The surface that this binder covers is built mostly from helices. It runs from a hydrophobic patch of tryptophan and proline, across a stretch rich in tyrosine, to a polar edge where aspartate and arginine lie close together. It belongs to the target, an IrrE N-terminal-like domain-containing protein from Nocardioidaceae.

Target sequence: MTLLDIRSVGGGLYNLRRVSLASLGRVGRRRTETPAGHDSAVNEQRFAWLLDLCADDGLTVEYVDLGPRRHGQYLRRHRRIELNRNLNLRQLVPGLGHEYAHHVYNDGCSTTFAERRAWEYAAQLLIAPEEYAAAERIVGHSVQAIALELDLTPVLVEAWRRWWRTASLANQPDDAWGA

The starting design is a minibinder of 94 residues: MSESEKFSKLFFQRALNIYVPQLKRRLKREADDDDSSSDDDDDKKKLPPKAEKKVQKVLKRNPSLKEQLEKQNPSYVEEFMERAVEKLLAELKQ

Co-folded model of the target and the binder:
């Protein structure tokens, strides 16, 4: 087994054969001048996988104008996710993951706990531990730099770090504090 | 404690963290849509086979997950089945 599988979107958790290469090739052509160059291709695969997850559960996903601040919302009774049509793809991918997580947890209200849980779930969907480690080795520990390297958002990277800290403590031997 | 072993264990835990809540949501939706499940002890007796079937379906519909589990350890597919069903049943009691 090789750690180089980190180039697979989702770190091997998602079926790559469900993603249509033709649909991905069309979306990314207008962003050829970005320094990352590949952000549209990776994020197109991420977004297609998230849409497939939503479709598997009977969720509809719509683009609407949600104003200047709201990125998305989950309308539980309608089995519907709305994404702000003004977002770019780097923002749409974490946003869809976040709203999909609200569906997974059947959230009806936006409490602080529900929002944190949704972000941590989306972070696990979208960032494999190997991908995070590779990005950190390249750009250092800055949340903003890591988010740019992964072609994702600082909010998602912060959520990933929260998950990682909890996961690391839960998996440690009981030698640290007698716990 | 190679880095490869650390990432293999994290892959396994991450897979549980992603799929168990998805399966819990799907099973609760099926129970709510059925409405008949709340009145009978048979529903409790049927839950472990339903959970097993749902986890099997995840592996069938996600061959990349199955391939990665097998690459990391030949026993991980069976371990994922056992652990995912165990966690799913425990979470459904909450």
């Amino acid at each position: 087994m090789t750690l180089l599988d980190i180039r697979s979107v989702g770190g091997g958790l998602y079926n790559l054969r469900r993603v249509s290469l033709a649909s991905l090739g069309r979306v990314g052509r207008r962003r050829t001048e970005t320094p990352a160059g590949h952000d549209s291709a990776v994020n197109e695969q991420r977004f297609a996988w998230l849409l497939d997850l939503c479709a598997d559960d009977g969720l509809t996903v719509e683009y609407v104008d949600l104003g200047p601040r709201r990125h998305g919302q989950y309308l539980r009774r309608h089995r519907r996710i709305e994404l702000n049509r003004n977002l770019n793809l780097r923002q749409l991918v974490p946003g869809l993951g976040h709203e999909y997580a609200h569906h997974v947890y059947n959230d009806g209200c936006s409490t602080t706990f529900a929002e944190r849980r949704a972000w941590e779930y989306a972070a696990q969907l979208l960032i494999a531990p190997e991908e995070y480690a590779a990005a950190e080795r390249i750009v250092g520990h800055s949340v903003q730099a890591i988010a740019l390297e992964l072609d994702l958002t600082p909010v998602l990277v912060e959520a990933w770090r929260r998950w990682w800290r909890t996961a690391s403590l839960a998996n440690q031997p009981d030698d640290a504090w007698g716990a | 404690m190679s880095e490869s072993e650390k990432f293999s264990k994290l892959f396994f835990q991450r897979a549980l963290n992603i799929y168990v809540p998805q399966l819990k949501r799907r099973l609760k939706r099926e129970a709510d849509d059925d409405d008949s499940s709340s009145d009978d002890d048979d529903d409790k007796k049927k839950l472990p086979p339903k959970a097993e079937k749902k986890v099997q379906k995840v592996l069938k519909r996600n061959p990349s997950l199955k391939e990665q589990l097998e690459k990391q350890n030949p026993s991980y597919v069976e371990e994922f089945m056992e652990r995912a069903v165990e966690k799913l049943l425990a979470e459904l009691k909450q």

None of these binders has been made or assayed, so all structures and binding effects are predictions.

In the starting model, the binder's first helix spans this surface, with Phe7 and Leu10 at the hydrophobic patch, Ile18, Pro21 and Gln22 among the tyrosines, and Arg25, Arg26 and Arg29 toward the polar edge. The start of its third helix meets a loop near the target's N-terminus. Each variant is made from, and compared with, the best design so far, called the baseline.

The first variant combines Leu10Glu, Phe11Ile and Ile18Tyr, and predicted binding is greatly reduced. All three sit in the first helix. In the baseline, Leu10 rests against the target's Pro129, Trp163 and Trp164, Phe11 against its Leu13, and Ile18 against its Gln124 and Leu125. The variant cannot be placed reliably on the target. A charge in a hydrophobic patch and a bulkier ring at position 18 are both plausible causes, but this combination cannot separate them.

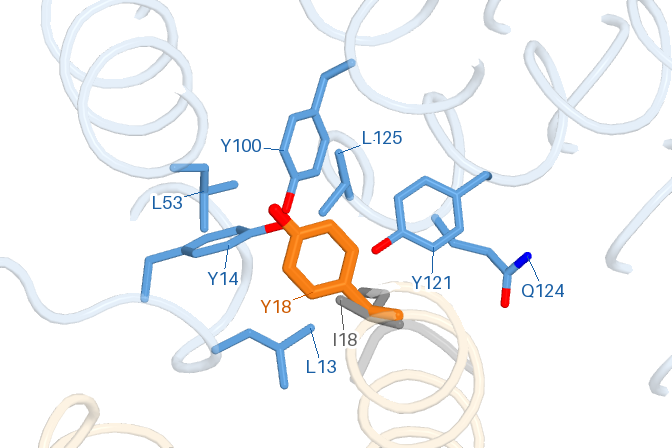
Ile18Tyr is overlaid on the baseline pose near target Tyr121, Gln124 and Leu125, with the old side chain gray, the new one orange and target residues blue. The close-ups each come from a single predicted structure, whose polar contacts are dashed; the text goes by what most predictions agree on, which may be fewer bonds.

Leu10Tyr, Ala15Met and Lys71His together are predicted to be strongly affinity-reducing. Before the change, binder Ala15 only grazes target Leu13, and Lys71, in the third helix, has no lasting partner. Afterward, no dependable binding mode emerges. The larger side chains at positions 10 and 15 may crowd the first helix off the surface, although neither is examined alone.

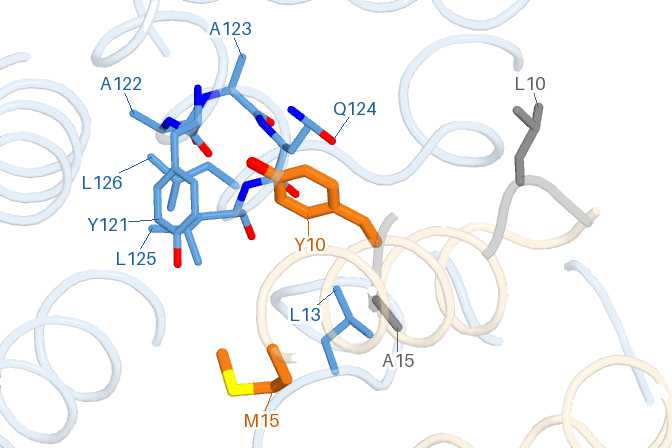
Leu10Tyr and Ala15Met are overlaid on the baseline pose, with target Leu13, Tyr121, Gln124 and Leu125.

In this binder, Asn62Tyr reduces predicted binding. The loop asparagine brushes the target's Leu13, Tyr14 and Asn15, whereas the tyrosine finds no stable contact. The binder shifts, losing the hydrogen bond from its Ser64 to the backbone of target Gly12, along with some packing against target Tyr100 and Arg79. The ring appears to disturb the fit while offering nothing in return.

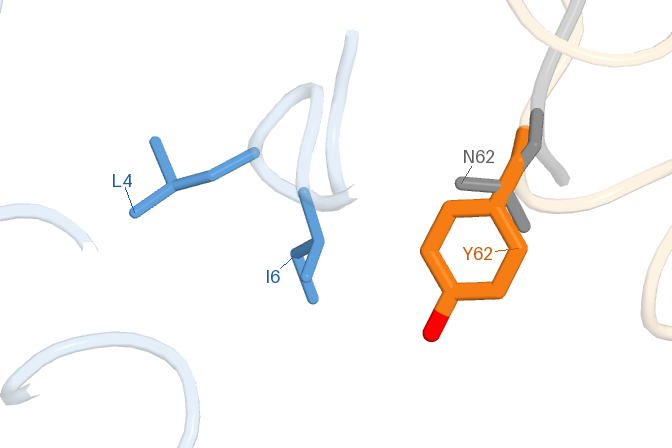
Asn62Tyr is shown near target Leu4 and Ile6, with the old binder superimposed on the new pose.

The Phe7Leu variant is expected to bind about as strongly as the baseline. Phenylalanine lies against target Pro129 and Glu130, while leucine, in a shifted pose, reaches only the proline. An aliphatic side chain thus seems an adequate substitute for the ring. The binder's Ser64 also loses its hydrogen bond, here without evident cost. The replacement is not carried forward.

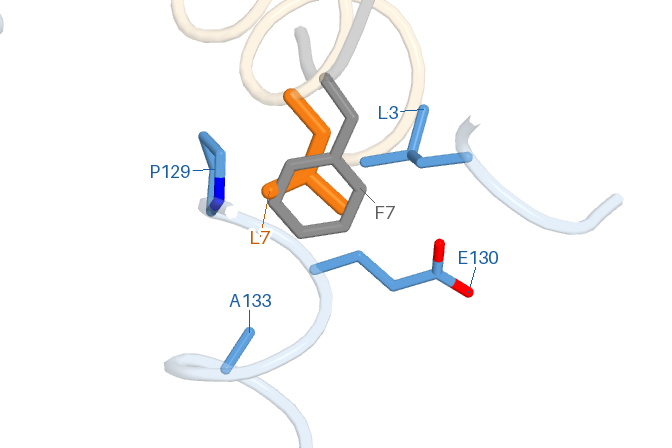
Phe7Leu is shown beside target Pro129, Glu130 and Ala133.

When Leu10Glu alone is introduced into the baseline, computed binding is severely weakened. Leucine covers the target's Pro129, Trp163 and Trp164, and with glutamate there is no longer a credible bound arrangement. The likely reason is that a carboxylate must shed water to enter this patch and finds no positive charge to compensate. This replacement would suffice to explain the first variant, though that does not clear the other two changes made there.

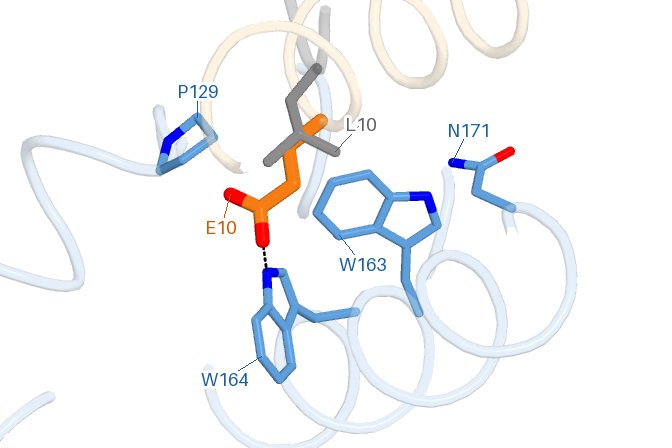
Leu10Glu is shown with target Pro129, Trp163, Trp164 and Asn171.

After Ser4Met, Phe7Arg and Ile18Tyr, predicted binding falls sharply. Binder Ser4 has no regular contact to lose, but Phe7 covers target Pro129, and Ile18 fits against target Gln124 and Leu125. The variant's position is too uncertain for new contacts to be read. Ile18Tyr has now appeared in two large losses, which makes it suspect, yet a charged arginine at the hydrophobic patch could equally be responsible.

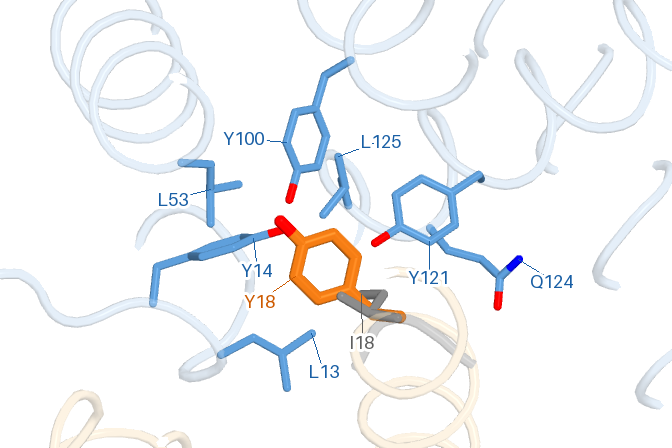
Ile18Tyr is overlaid on the baseline pose among target Tyr14, Tyr100, Tyr121 and Leu125.

Arg29Tyr is modelled as affinity-neutral. Late in the first helix, the arginine donates a hydrogen bond to the backbone of target Asp57 but lies against the like-charged target Arg79. Tyrosine gives up that bond and instead hydrogen-bonds to Arg79 while resting against it. Relief of the repulsion may offset the lost contact, and the baseline keeps its arginine.

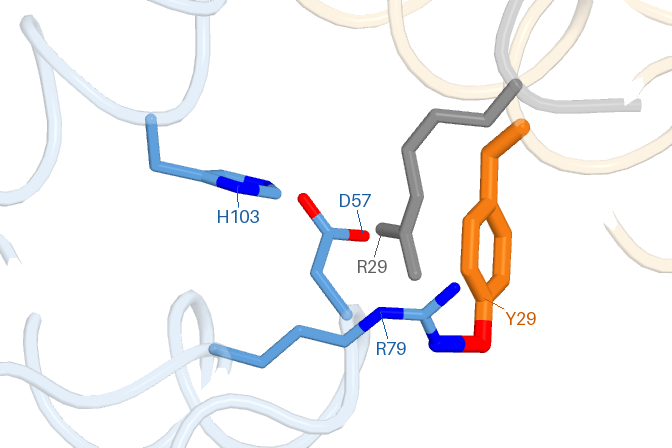
Arg29Tyr is shown with target Asp57, Arg79 and His103.

Pro63His lowers the binder's computed affinity. At the start of the third helix, proline sits against target Asn15, and histidine keeps no persistent contact. The binder moves, breaking the salt bridge from its Arg61 to target Asp56 and the hydrogen bond from its Ser64 to target Gly12. Proline restricts the backbone and suits the first turn of a helix, so it may help hold these neighbors in place.

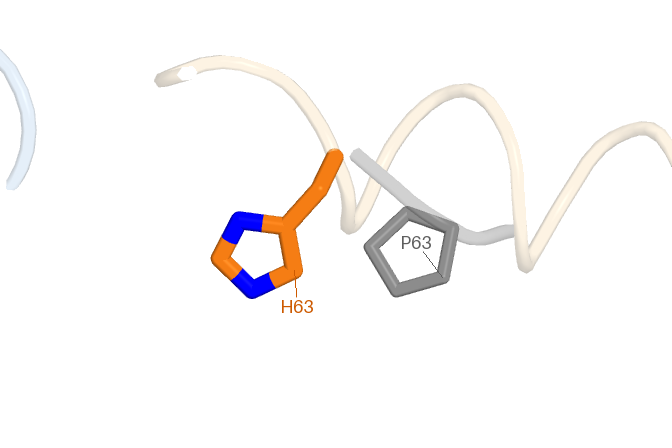
Pro63His is shown with the old binder superimposed on the new pose and no target residue near enough to draw.

The Arg14Ser variant is expected to bind more strongly than the baseline. In the first helix, arginine hydrogen-bonds to the backbones of target Gly10 and Gln124 and lies along target Leu13, Gln124 and Ala128. Serine trades these contacts for one with target Trp163. As the binder resettles, its Gln13 gains a hydrogen bond to target Asn171 and its Leu10 leaves target Pro129. A small side chain plausibly lets the helix seat more favorably, so even a well-connected residue can be an obstacle. This variant becomes the baseline.

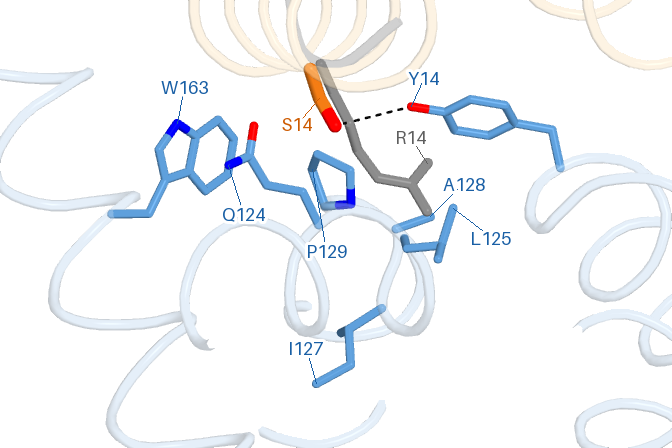
Arg14Ser is shown among target Tyr14, Gln124, Ala128 and Trp163.

When Phe11Val, Pro21Ala and Glu67Arg are introduced, modelled binding is much weaker. Binder Phe11 skims target Pro129, and binder Pro21 lies against the ring of target Tyr105. Neither smaller successor holds a contact, and position 67, in the third helix, has none before or after. The pose changes, and binder Gln22 loses its hydrogen bond to target Tyr121. Thinner packing along the first helix is a reasonable explanation, but no single replacement can be blamed.

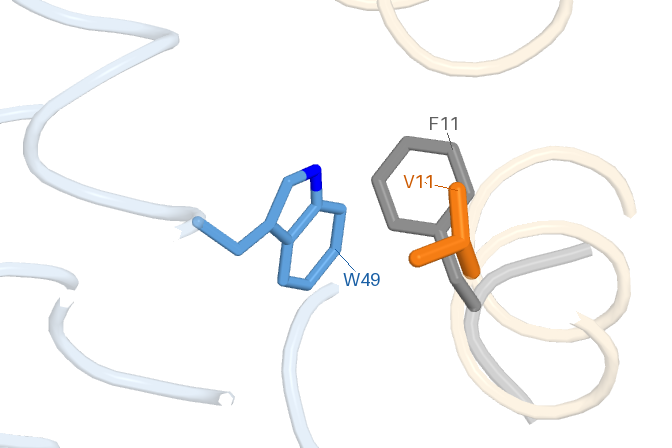
Phe11Val is shown near target Trp49, with the old binder superimposed on the new pose.

Predicted binding after Ile18Val, Arg25Val and Gln72His is essentially unchanged. Binder Val18 preserves the backbone hydrogen bond to target Tyr121 and the packing with target Gln124 and Leu125, and it also leans on Tyr121. Binder Val25 still touches target His103 but forfeits the arginine's hydrogen bonds to that residue and to target Asn106. In the third helix, His72 bonds to target Glu130 as glutamine did. Either the lost bonds matter little or the added packing offsets them, and none of the three is retained.

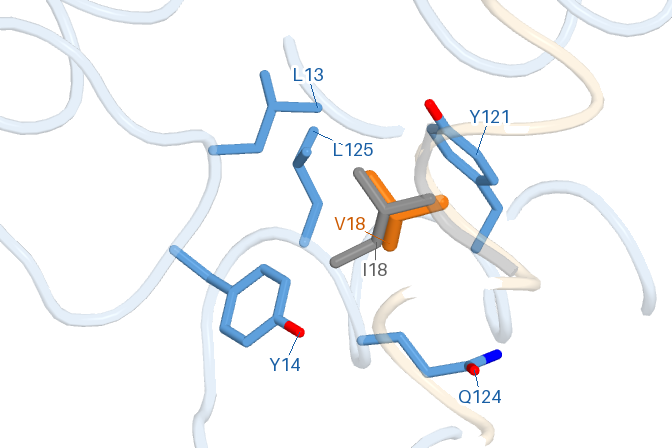
Ile18Val is shown with target Tyr121, Gln124 and Leu125.

The combination of Phe11Tyr, Asn62Tyr and Glu67Phe is computed to be strongly affinity-reducing. Binder Tyr11 reaches target Leu13, Tyr62 makes only glancing contact with target Leu53 and Asp56, and Phe67 stays unengaged. Meanwhile the first helix is displaced, losing a hydrogen bond to target Tyr100 and packing with target Val104 and Arg79. Asn62Tyr, unfavorable by itself in the starting design, probably contributes.

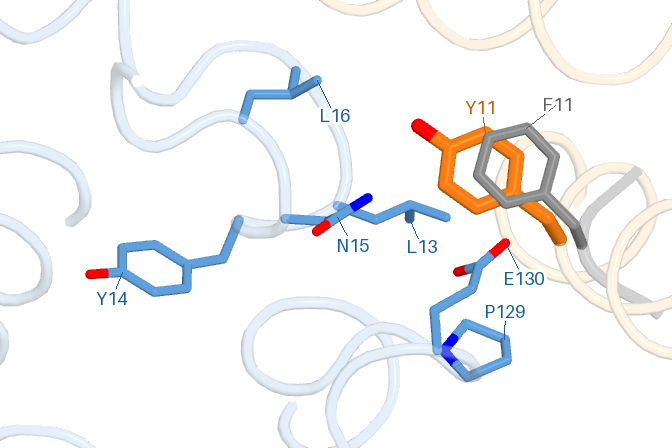
Phe11Tyr is shown with target Leu13, Tyr14, Pro129 and Glu130.

In this binder, Phe7Met, Leu10Met and Gln72Lys together boost predicted binding. Binder Leu10 touches the target's Trp164 and Ala167, and Met10 extends that contact to its Trp163 and Ser168. Binder Met7 keeps target Pro129 and Trp164 while exchanging Ala133 for Glu130. Binder Lys72 turns a hydrogen bond with that glutamate into a salt bridge. The pose adjusts, and the bond to target Asn171 is lost. Flexible methionines may mold to the tryptophans while the charge pair secures the third helix, but the credit belongs to the set. All three join Ser14 in the baseline.

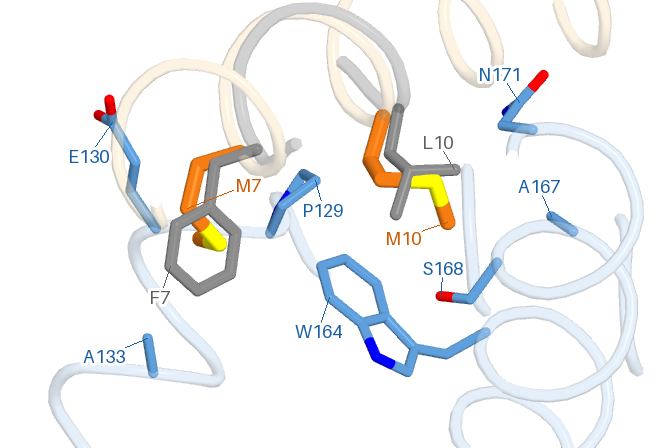
Leu10Met and Phe7Met are shown with target Pro129, Glu130, Trp164, Ala167 and Ser168.

The Ser64Glu variant seems, in the model, to bind about as strongly as the baseline. Both side chains lie against target Leu16 from the start of the third helix, and the glutamate gains no charged partner. Its carboxylate can presumably stay in water, at little cost or benefit. Serine remains.

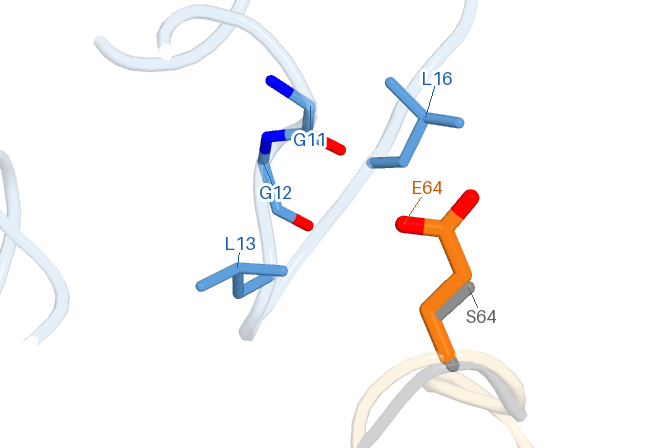
Ser64Glu is shown beside target Gly12, Leu13 and Leu16.

When Gln22Met is introduced, expected binding is left essentially unchanged. Glutamine hydrogen-bonds to target Tyr100 and Tyr121, whereas methionine makes nonpolar contact with Tyr100. The accompanying shift draws binder Pro21 away from Tyr121. Tyrosine offers both a hydroxyl and an aromatic face, which may explain why either kind of partner serves. The baseline keeps glutamine.

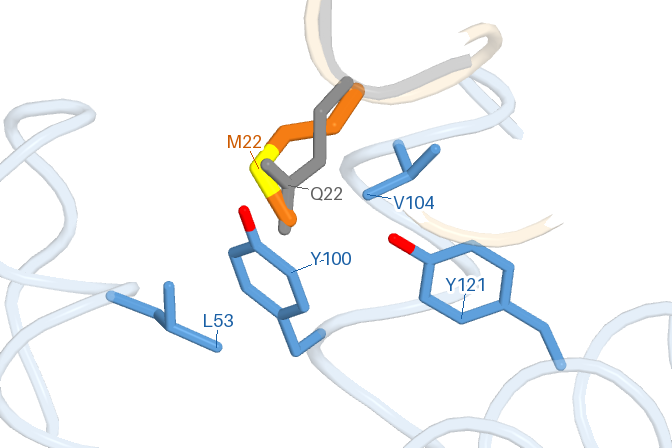
Gln22Met is shown among target Leu53, Tyr100, Val104 and Tyr121.

After Met10Phe, Leu65Ser and Lys72Asn, computed binding is greatly reduced. The variant removes the methionine lying across target Trp163 and Trp164, a third-helix leucine in faint contact with target Leu13, and the lysine paired with target Glu130. No trustworthy complex results. A rigid ring may fit poorly at position 10, as the earlier tyrosine also suggests, but the lost charge or a destabilized third helix could matter too.

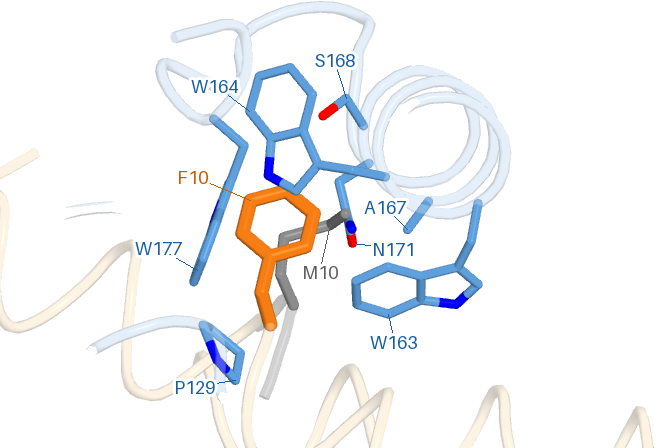
Met10Phe is shown with target Trp163, Trp164, Ala167 and Ser168.

Pro21Lys, Arg26Val and Arg29Asn are jointly predicted to be strongly affinity-reducing. In the baseline, binder Pro21 nestles against target Tyr105 and Tyr121, Arg26 forms a salt bridge with target Asp57, and Arg29 bonds to the same aspartate's backbone. The variant has no well-defined placement. Putting a long, charged side chain among the tyrosines while removing both partners of the aspartate probably undermines this end of the helix, though the individual effects are unresolved.

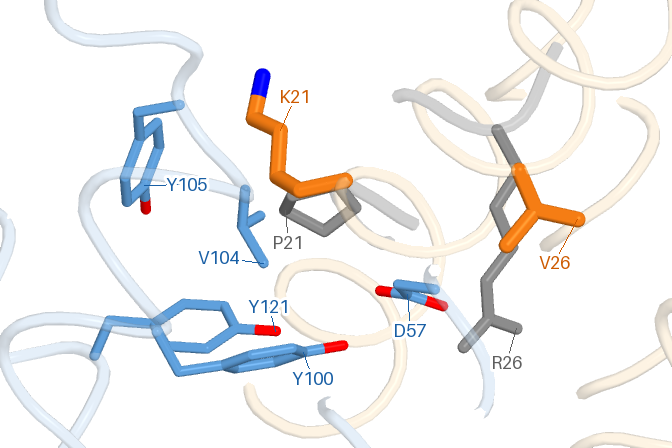
Pro21Lys and Arg26Val are shown with target Asp57, Tyr100, Tyr105 and Tyr121.

The best design overall carries Phe7Met, Leu10Met, Arg14Ser and Gln72Lys, and it is predicted to bind better than the starting design, with a confidently modelled interface.

Final sequence: MSESEKMSKMFFQSALNIYVPQLKRRLKREADDDDSSSDDDDDKKKLPPKAEKKVQKVLKRNPSLKEQLEKKNPSYVEEFMERAVEKLLAELKQ

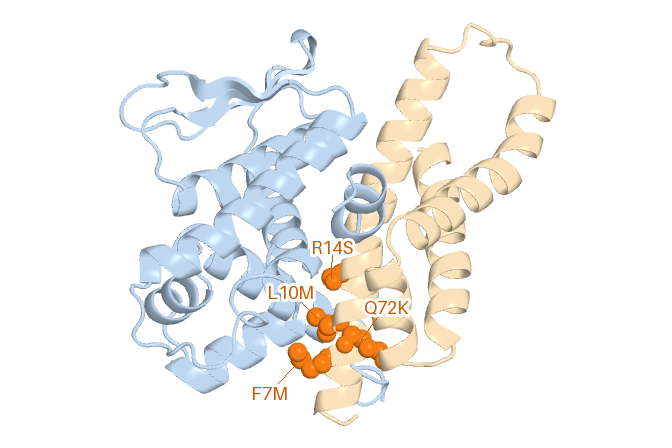
The whole final complex is shown with the target pale blue, the binder pale orange and the side chains that differ from the start as orange spheres.

Against this target, the predictions favor a binder whose first helix carries most of the interface. Positions 7 and 10 suit hydrophobic side chains facing the target's Pro129, Trp163 and Trp164. Methionine at both does best, in company with a lysine at 72 that pairs with target Glu130. Position 14 favors a small serine over arginine, the only gain traced to a single replacement. Along the target's tyrosines, the favored designs hold a branched aliphatic residue at 18 and proline at 21, while 22 accepts glutamine or methionine. At the polar edge they keep Arg26 opposite target Asp57, with more latitude at binder positions 25 and 29.

The predictions argue most clearly against glutamate at binder position 10, and also against tyrosine at 62 and histidine at 63. Aromatic rings at 10 or 18 and the loss of Pro21 also warrant caution, although the evidence for these comes only from combined replacements.